Biochemist: The target is shikimate kinase from Acinetobacter baylyi.

Target sequence: MPSKEFDTLPNIYLVGPMGAGKTTVGRHLAELLGREFLDSDHEIERRTGATIPWIFEKEGEIGFRSRETIVLDDLTSRRDLVLATGGGVVTQPANRSYLKTRGVVVYLYTPVELQLQRTYRDKNRPLLQVENPEQRLRDLLKLRDPLYRDVAHHIIETNQGAARELAQQILRVILSSGSH

Starting minibinder: MSWNIKGYEVYALPEAEKDGEKYYDVLLLPDKGDDEDGYLFELKAKNDKELEKVVKKLRKAIEKQ

Predicted starting complex, target first:
Amino acid sequence: MPSKEFDTLPNIYLVGPMGAGKTTVGRHLAELLGREFLDSDHEIERRTGATIPWIFEKEGEIGFRSRETIVLDDLTSRRDLVLATGGGVVTQPANRSYLKTRGVVVYLYTPVELQLQRTYRDKNRPLLQVENPEQRLRDLLKLRDPLYRDVAHHIIETNQGAARELAQQILRVILSSGSH
Amino acid sequence: MSWNIKGYEVYALPEAEKDGEKYYDVLLLPDKGDDEDGYLFELKAKNDKELEKVVKKLRKAIEKQ
């Protein structure tokens, strides 16, 4: 039975880089709130009936981004939702506007060192040894971090703690800042 | 996991598992320059081997553009 104290909370949108735990944390947060959890990349595939590679093959990146924006417009117009967003959603101005104006955006900031620790490596396949992965991830974050910060109402640094604890922290931050 | 696929460095991280399906954060970074955006998706695959097939299709589709 969901608490009435959560009935007035807006939609919650999770943004952030790979390794941020958006899907896992988002599911726990939705469970705490008694709300639906969705993932924007999964919704694109579900509505299209096709995988993301197939969409790129048939319609290119332009087609994928168009579908992404249409789906995001619809999802952010709903109520009582926790939404994990694809890591590239913030590159499109329309998407940033939808997220920022139609709910509460939480940026799960993930230091590159933690991303590297969480990145799976197959040590039995030498061709998977890439040169200077830390620098490459830092450069990407340098490009994306301002976009995440621009849309975010709250920034929460992730750590090695359990996703459930992070979801509880998000809830506390949202409740304390909005008197909801 | 990471792959050196021609034109892109590929990184994958398991994100979640539900009903025998795994979800992965997948990052494709172009080999050239750190001023180019990469692609970051959450992709569904039964296991790492199937994920490799999905990622190879995605890389090829991106390169055709």

The structures and binding outcomes here are computed predictions, not assay results.

What happens with the binder edits L13→N and L29→M?

Structural biologist: L13, on strand 2, rests against target M18 and R118, and L29, on strand 3, against target R136 and L140. The variant ranks about the same, so the starting design remains our template. M29 keeps both partners and N13 keeps only R118, suggesting that its M18 contact is dispensable.

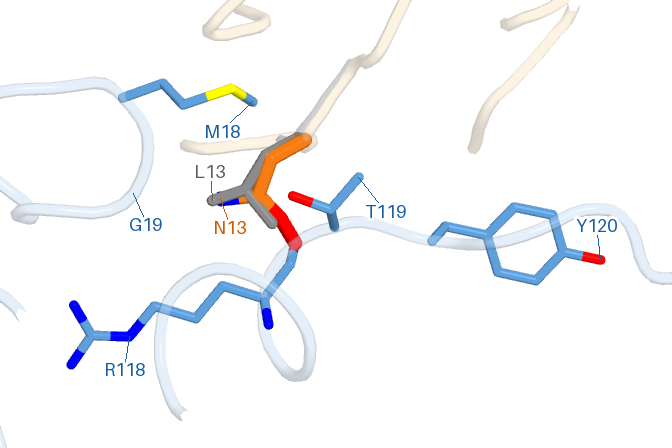
L13→N near target M18 and R118, with the old side chain gray, the new one orange and target residues blue. The close-ups each come from a single predicted structure, whose polar contacts are dashed; some don't hold up in repeat predictions, and the text doesn't count them.

Biochemist: What about Y23→A?

Structural biologist: Y23, on strand 3, only grazes target R27 and H42. Alanine ranks worse, with no reliable pose. The ring may support the binder's own sheet.

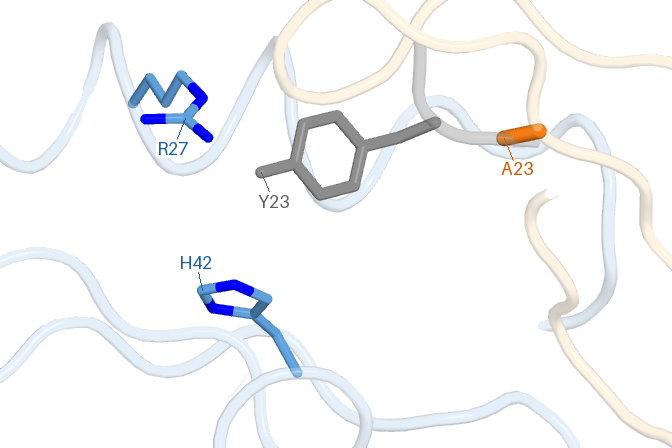
Y23→A beside target R27 and H42.

Biochemist: And L27→F, on the same strand?

Structural biologist: L27 sits against target M18 and L140. This variant is a poorer predicted binder and cannot be placed confidently. Phenylalanine may be too bulky for that hydrophobic patch.

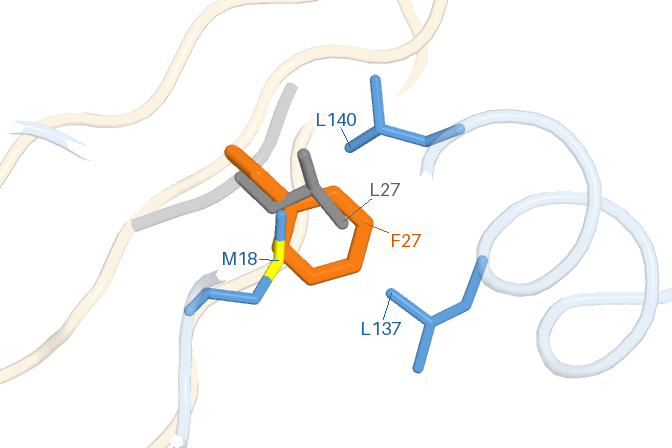
L27→F with target M18, L137 and L140.

Biochemist: How does K18→I fare?

Structural biologist: K18, on strand 2, barely reaches target R27. The variant ranks far better and becomes the template. I18 packs against R27, binder E9 gains packing with target R136, and binder L40 gains a backbone hydrogen bond to target G87. Isoleucine probably removes charge repulsion while covering the arginine's hydrocarbon stem.

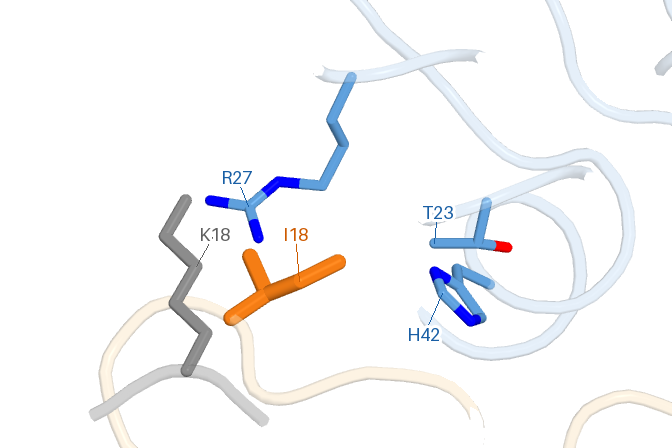
K18→I near target T23, R27 and H42.

Biochemist: With I18 in place, what do L27→F and K57→R do?

Structural biologist: L27 contacts target M18 and L140, while K57, on the helix, brushes target P53. The pair ranks far worse, with no dependable pose. Phenylalanine was already unfavorable, but arginine's share is unknown.

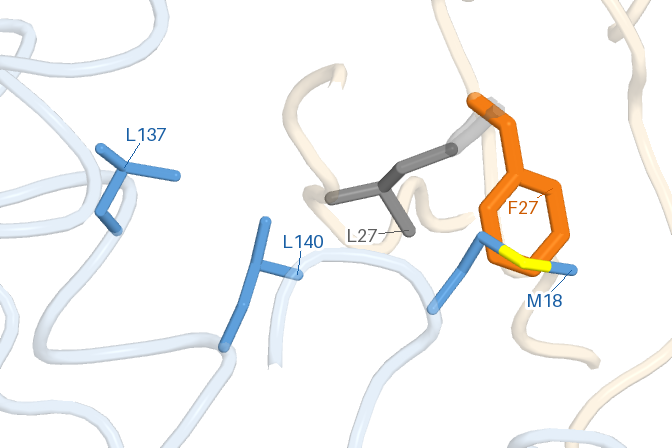
L27→F among target M18, L137 and L140.

Biochemist: What about S2→V with D25→N?

Structural biologist: S2, on strand 1, grazes target L127, and D25, on strand 3, hydrogen-bonds to the backbone of target G19. The result is a far poorer predicted binder of uncertain placement. That phosphate-binding loop may prefer a charged acceptor, though neither edit is isolated.

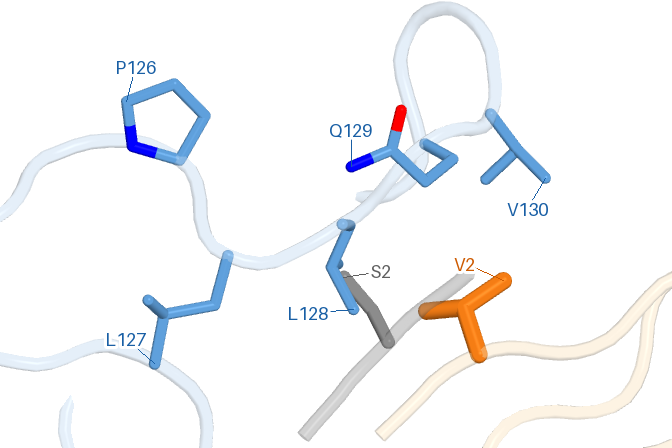
S2→V near target L127, L128 and Q129.

Biochemist: And I62→M?

Structural biologist: I62, on the helix, leans on target F56. Methionine ranks far worse and yields no trustworthy pose. A branched, less flexible side chain may hold that ring better.

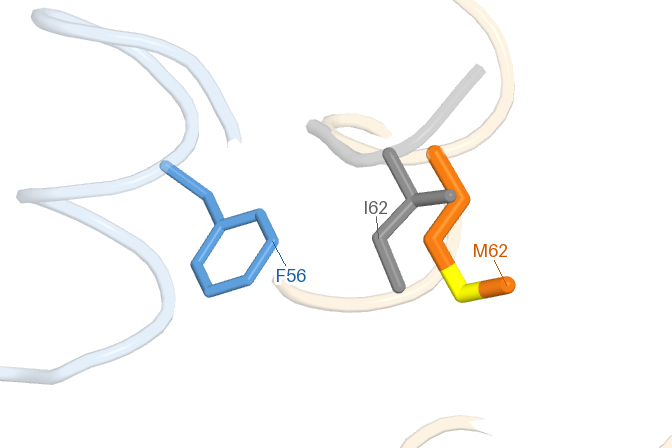
I62→M beside target F56, overlaid on the template's pose.

Biochemist: What does Y11→E do?

Structural biologist: Y11, on strand 2, lies against target M18 and P133. This is a far poorer predicted binder, without a reliable pose. The likely cost is replacing a broad ring with a charge on a nonpolar surface.

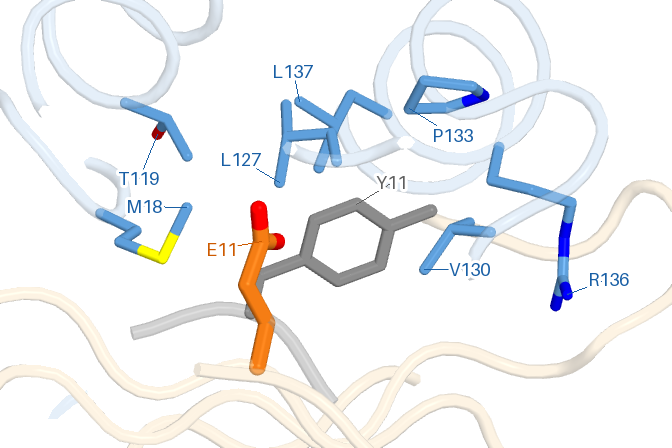
Y11→E near target M18 and P133, overlaid on the template's pose.

Biochemist: How about E36→I?

Structural biologist: E36, in a loop, just reaches target L143. The variant ranks worse. I36 only skims target R136, D139, L140 and L143. Binder K57 gains packing with target P53, but binder E9 loses its packing with R136. The isoleucine perhaps stays too exposed to help.

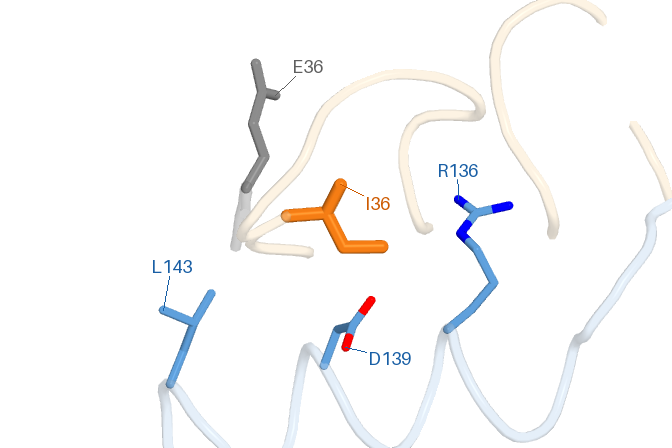
E36→I with target R136, D139 and L143.

Biochemist: And Y11→I together with I18→V?

Structural biologist: Y11 covers target M18 and P133, and I18 meets target R27. The pair ranks far worse, leaving the pose unresolved. Both side chains shrink, so either might fall short of its partners.

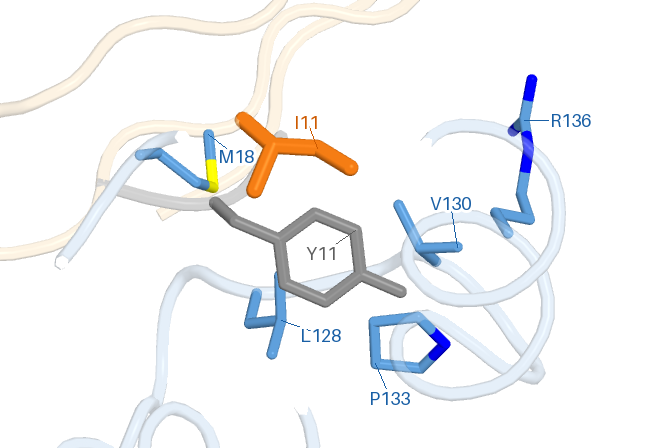
Y11→I near target M18, V130 and P133.

Biochemist: What comes of L27→M and L58→Y?

Structural biologist: L27 touches target M18 and L140, and L58, on the helix, sits against target P53 and F56. The variant is a far poorer predicted binder, with no convincing placement. Tyrosine could crowd the helix contact, or methionine could fit its patch less well.

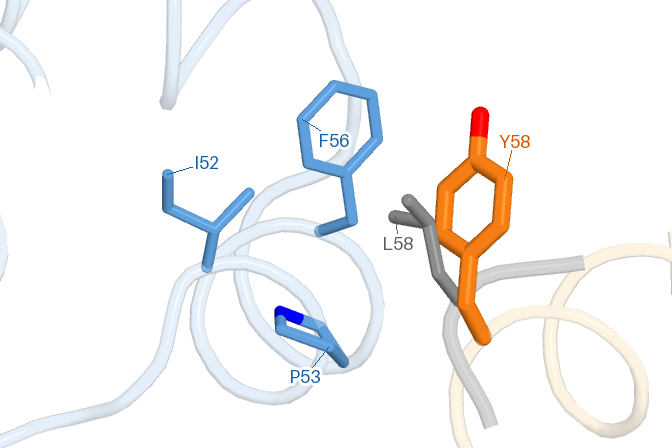
L58→Y near target P53 and F56, overlaid on the template's pose.

Biochemist: What about L40→N and E42→D, on strand 4?

Structural biologist: L40 packs against target P17, M18 and G87, with a backbone hydrogen bond to G87. E42 hydrogen-bonds to target T23 and H42, and through its backbone to target D41, close to the like charge of target D39. The variant ranks better and becomes the template.

N40 gives up the P17 contact and G87 bond but hydrogen-bonds to the backbone of target M18. D42 keeps its predecessor's hydrogen bonds and stays near D39. Elsewhere, binder E9 and Y11 gain contacts with target L128 and L137, respectively, and binder E52 forms a salt bridge with target R125. Short polar groups may suit this stretch, though neither edit can take sole credit.

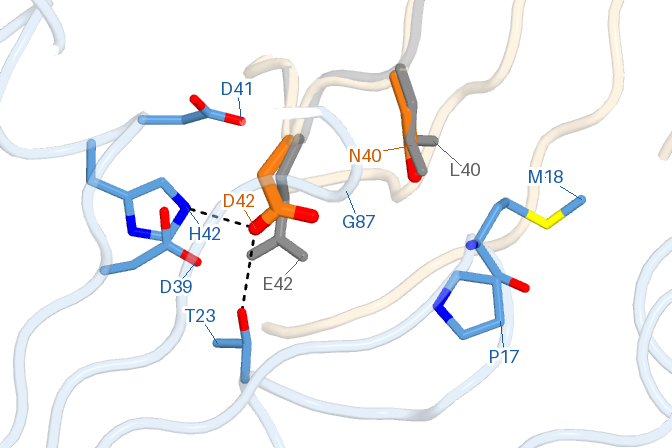
L40→N and E42→D with target M18, T23, D41, H42 and G87.

Biochemist: From there, how do S2→W and A16→W fare?

Structural biologist: S2 now rests on target Y120 and L128, and A16, on strand 2, on target T23. The pair ranks far worse. W2 spreads over target L116, T119, Y120, L127 and P133, and W16 adds target R27, F37 and D39. However, binder E9 and Y11 lose target L128, and binder N4 loses its hydrogen bond to target Q129. The added bulk seems to displace useful contacts.

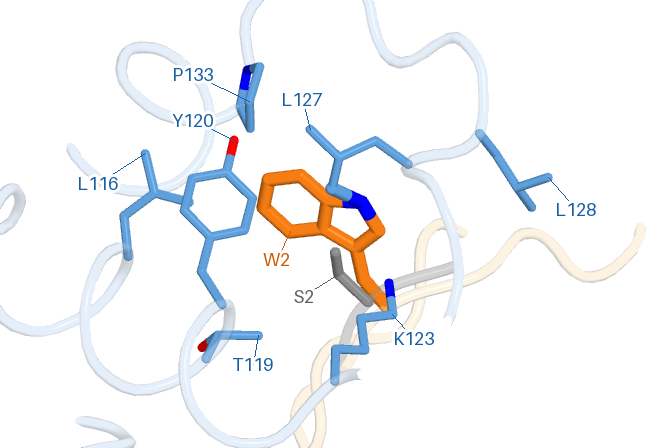
S2→W among target L116, Y120, L127 and P133.

Biochemist: And S2→K with E36→Y?

Structural biologist: S2 meets target Y120 and L128, while E36 skims target L140 and L143. This is a far poorer predicted binder. Y36 packs against target R136, but K2 makes only glancing contacts, and binder N4 and E9 lose target Q129 and L128, respectively. Lysine may unsettle that target loop, though tyrosine could contribute.

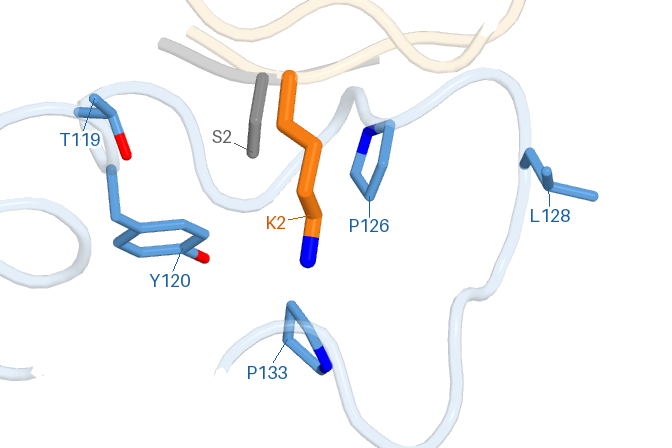
S2→K near target Y120, P126 and L128.

Biochemist: What about Y23→F and K44→Y?

Structural biologist: Y23 now packs against target H42, and K44, on strand 4, grazes target E45. The variant ranks worse. Both replacements keep those contacts, but binder D42 loses its hold on H42 and sits near the like charge of target D41. The Y23 hydroxyl may help organize this polar patch, or the lysine may offset its acidity.

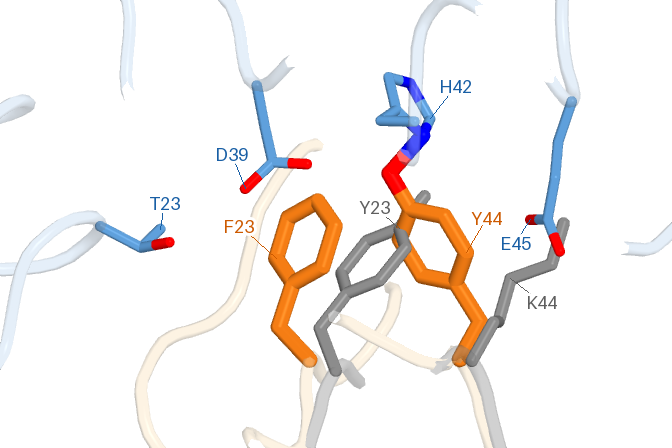
Y23→F and K44→Y with target H42 and E45.

Biochemist: How does L27→I compare?

Structural biologist: L27 still lies against target M18 and L140. Isoleucine ranks far worse, with no reliable pose. Since size and hydrophobicity hardly change, leucine's shape probably matters.

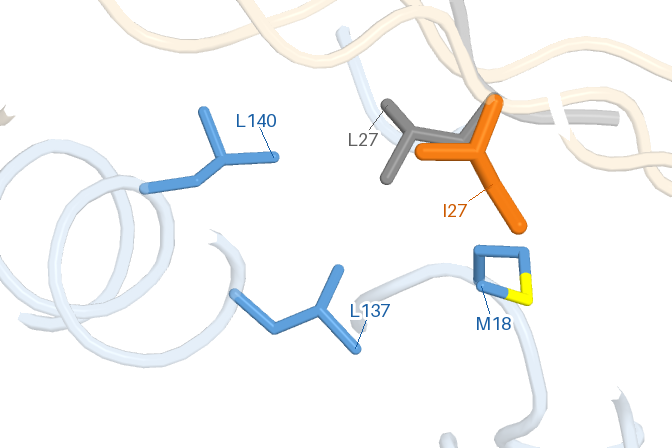
L27→I near target M18 and L140, overlaid on the template's pose.

Biochemist: And Y23→Q?

Structural biologist: Y23 rests on target H42. Glutamine makes a poorer predicted binder. It only brushes target T23 and R27, and although binder K44 picks up H42, contacts with target L128 and Q129 are lost. As with alanine, the missing ring may be responsible.

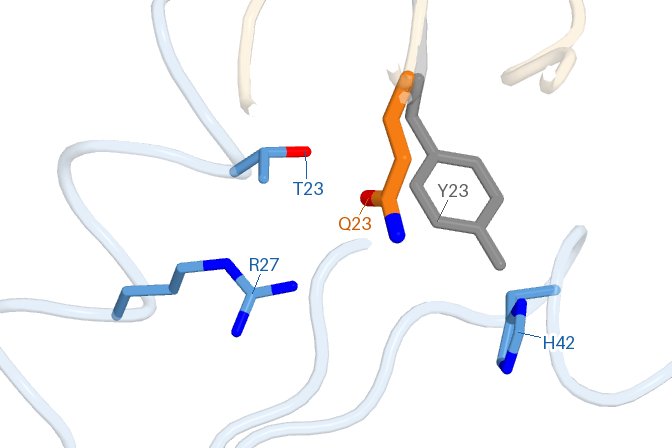
Y23→Q beside target T23, R27 and H42.

Biochemist: What do D37→N and K57→A do?

Structural biologist: D37, in a loop, forms a salt bridge with target R144, and K57 barely meets target P53. The ranking is essentially unchanged, so the template stays. N37 has no steady partner and A57 still grazes P53. A new salt bridge from binder D35 to target R136 may compensate.

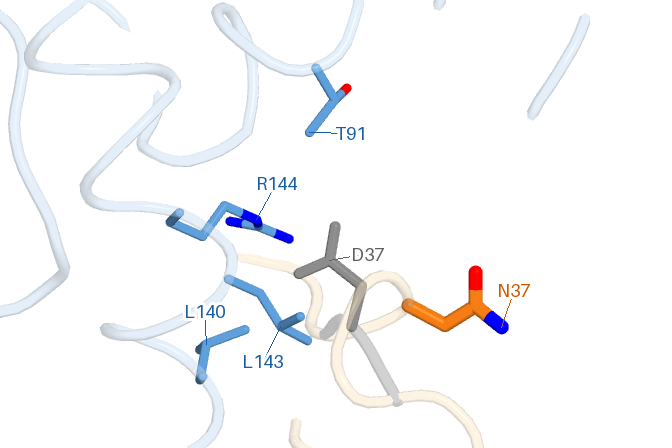
D37→N near target L140, L143 and R144.

Biochemist: Which design is best overall?

Structural biologist: The one carrying K18→I, L40→N and E42→D. It is a far better predicted binder than the start, with a confidently modelled interface.

Final sequence: MSWNIKGYEVYALPEAEIDGEKYYDVLLLPDKGDDEDGYNFDLKAKNDKELEKVVKKLRKAIEKQ

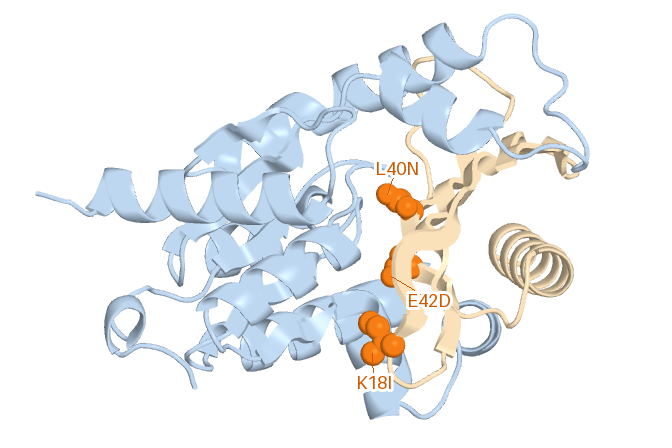
The final complex, with the target pale blue, the binder pale orange and the side chains from K18→I, L40→N and E42→D as orange spheres.

Biochemist: So what does this target want from a binder?

Structural biologist: The predictions favor closely fitted hydrophobic side chains: binder Y11 and L27 around target M18, binder I18 against target R27, and binder I62 on target F56, which binder Y39, F41 and L58 also contact. Tyrosine is preferred at binder position 23, beside target H42.

In the polar center, they favor binder N40 and D42 taken together. The best model also keeps the acidic binder residues E15 and D25 against the target backbone from G19 to T24, although neither is varied alone.

They disfavor reshaping binder L27 or I62, glutamate at position 11, lysine at 18 and isoleucine at 36. Keeping binder positions 2 and 16 small looks safer, while 13, 29, 37 and 57 appear more tolerant, but both readings rest on paired edits.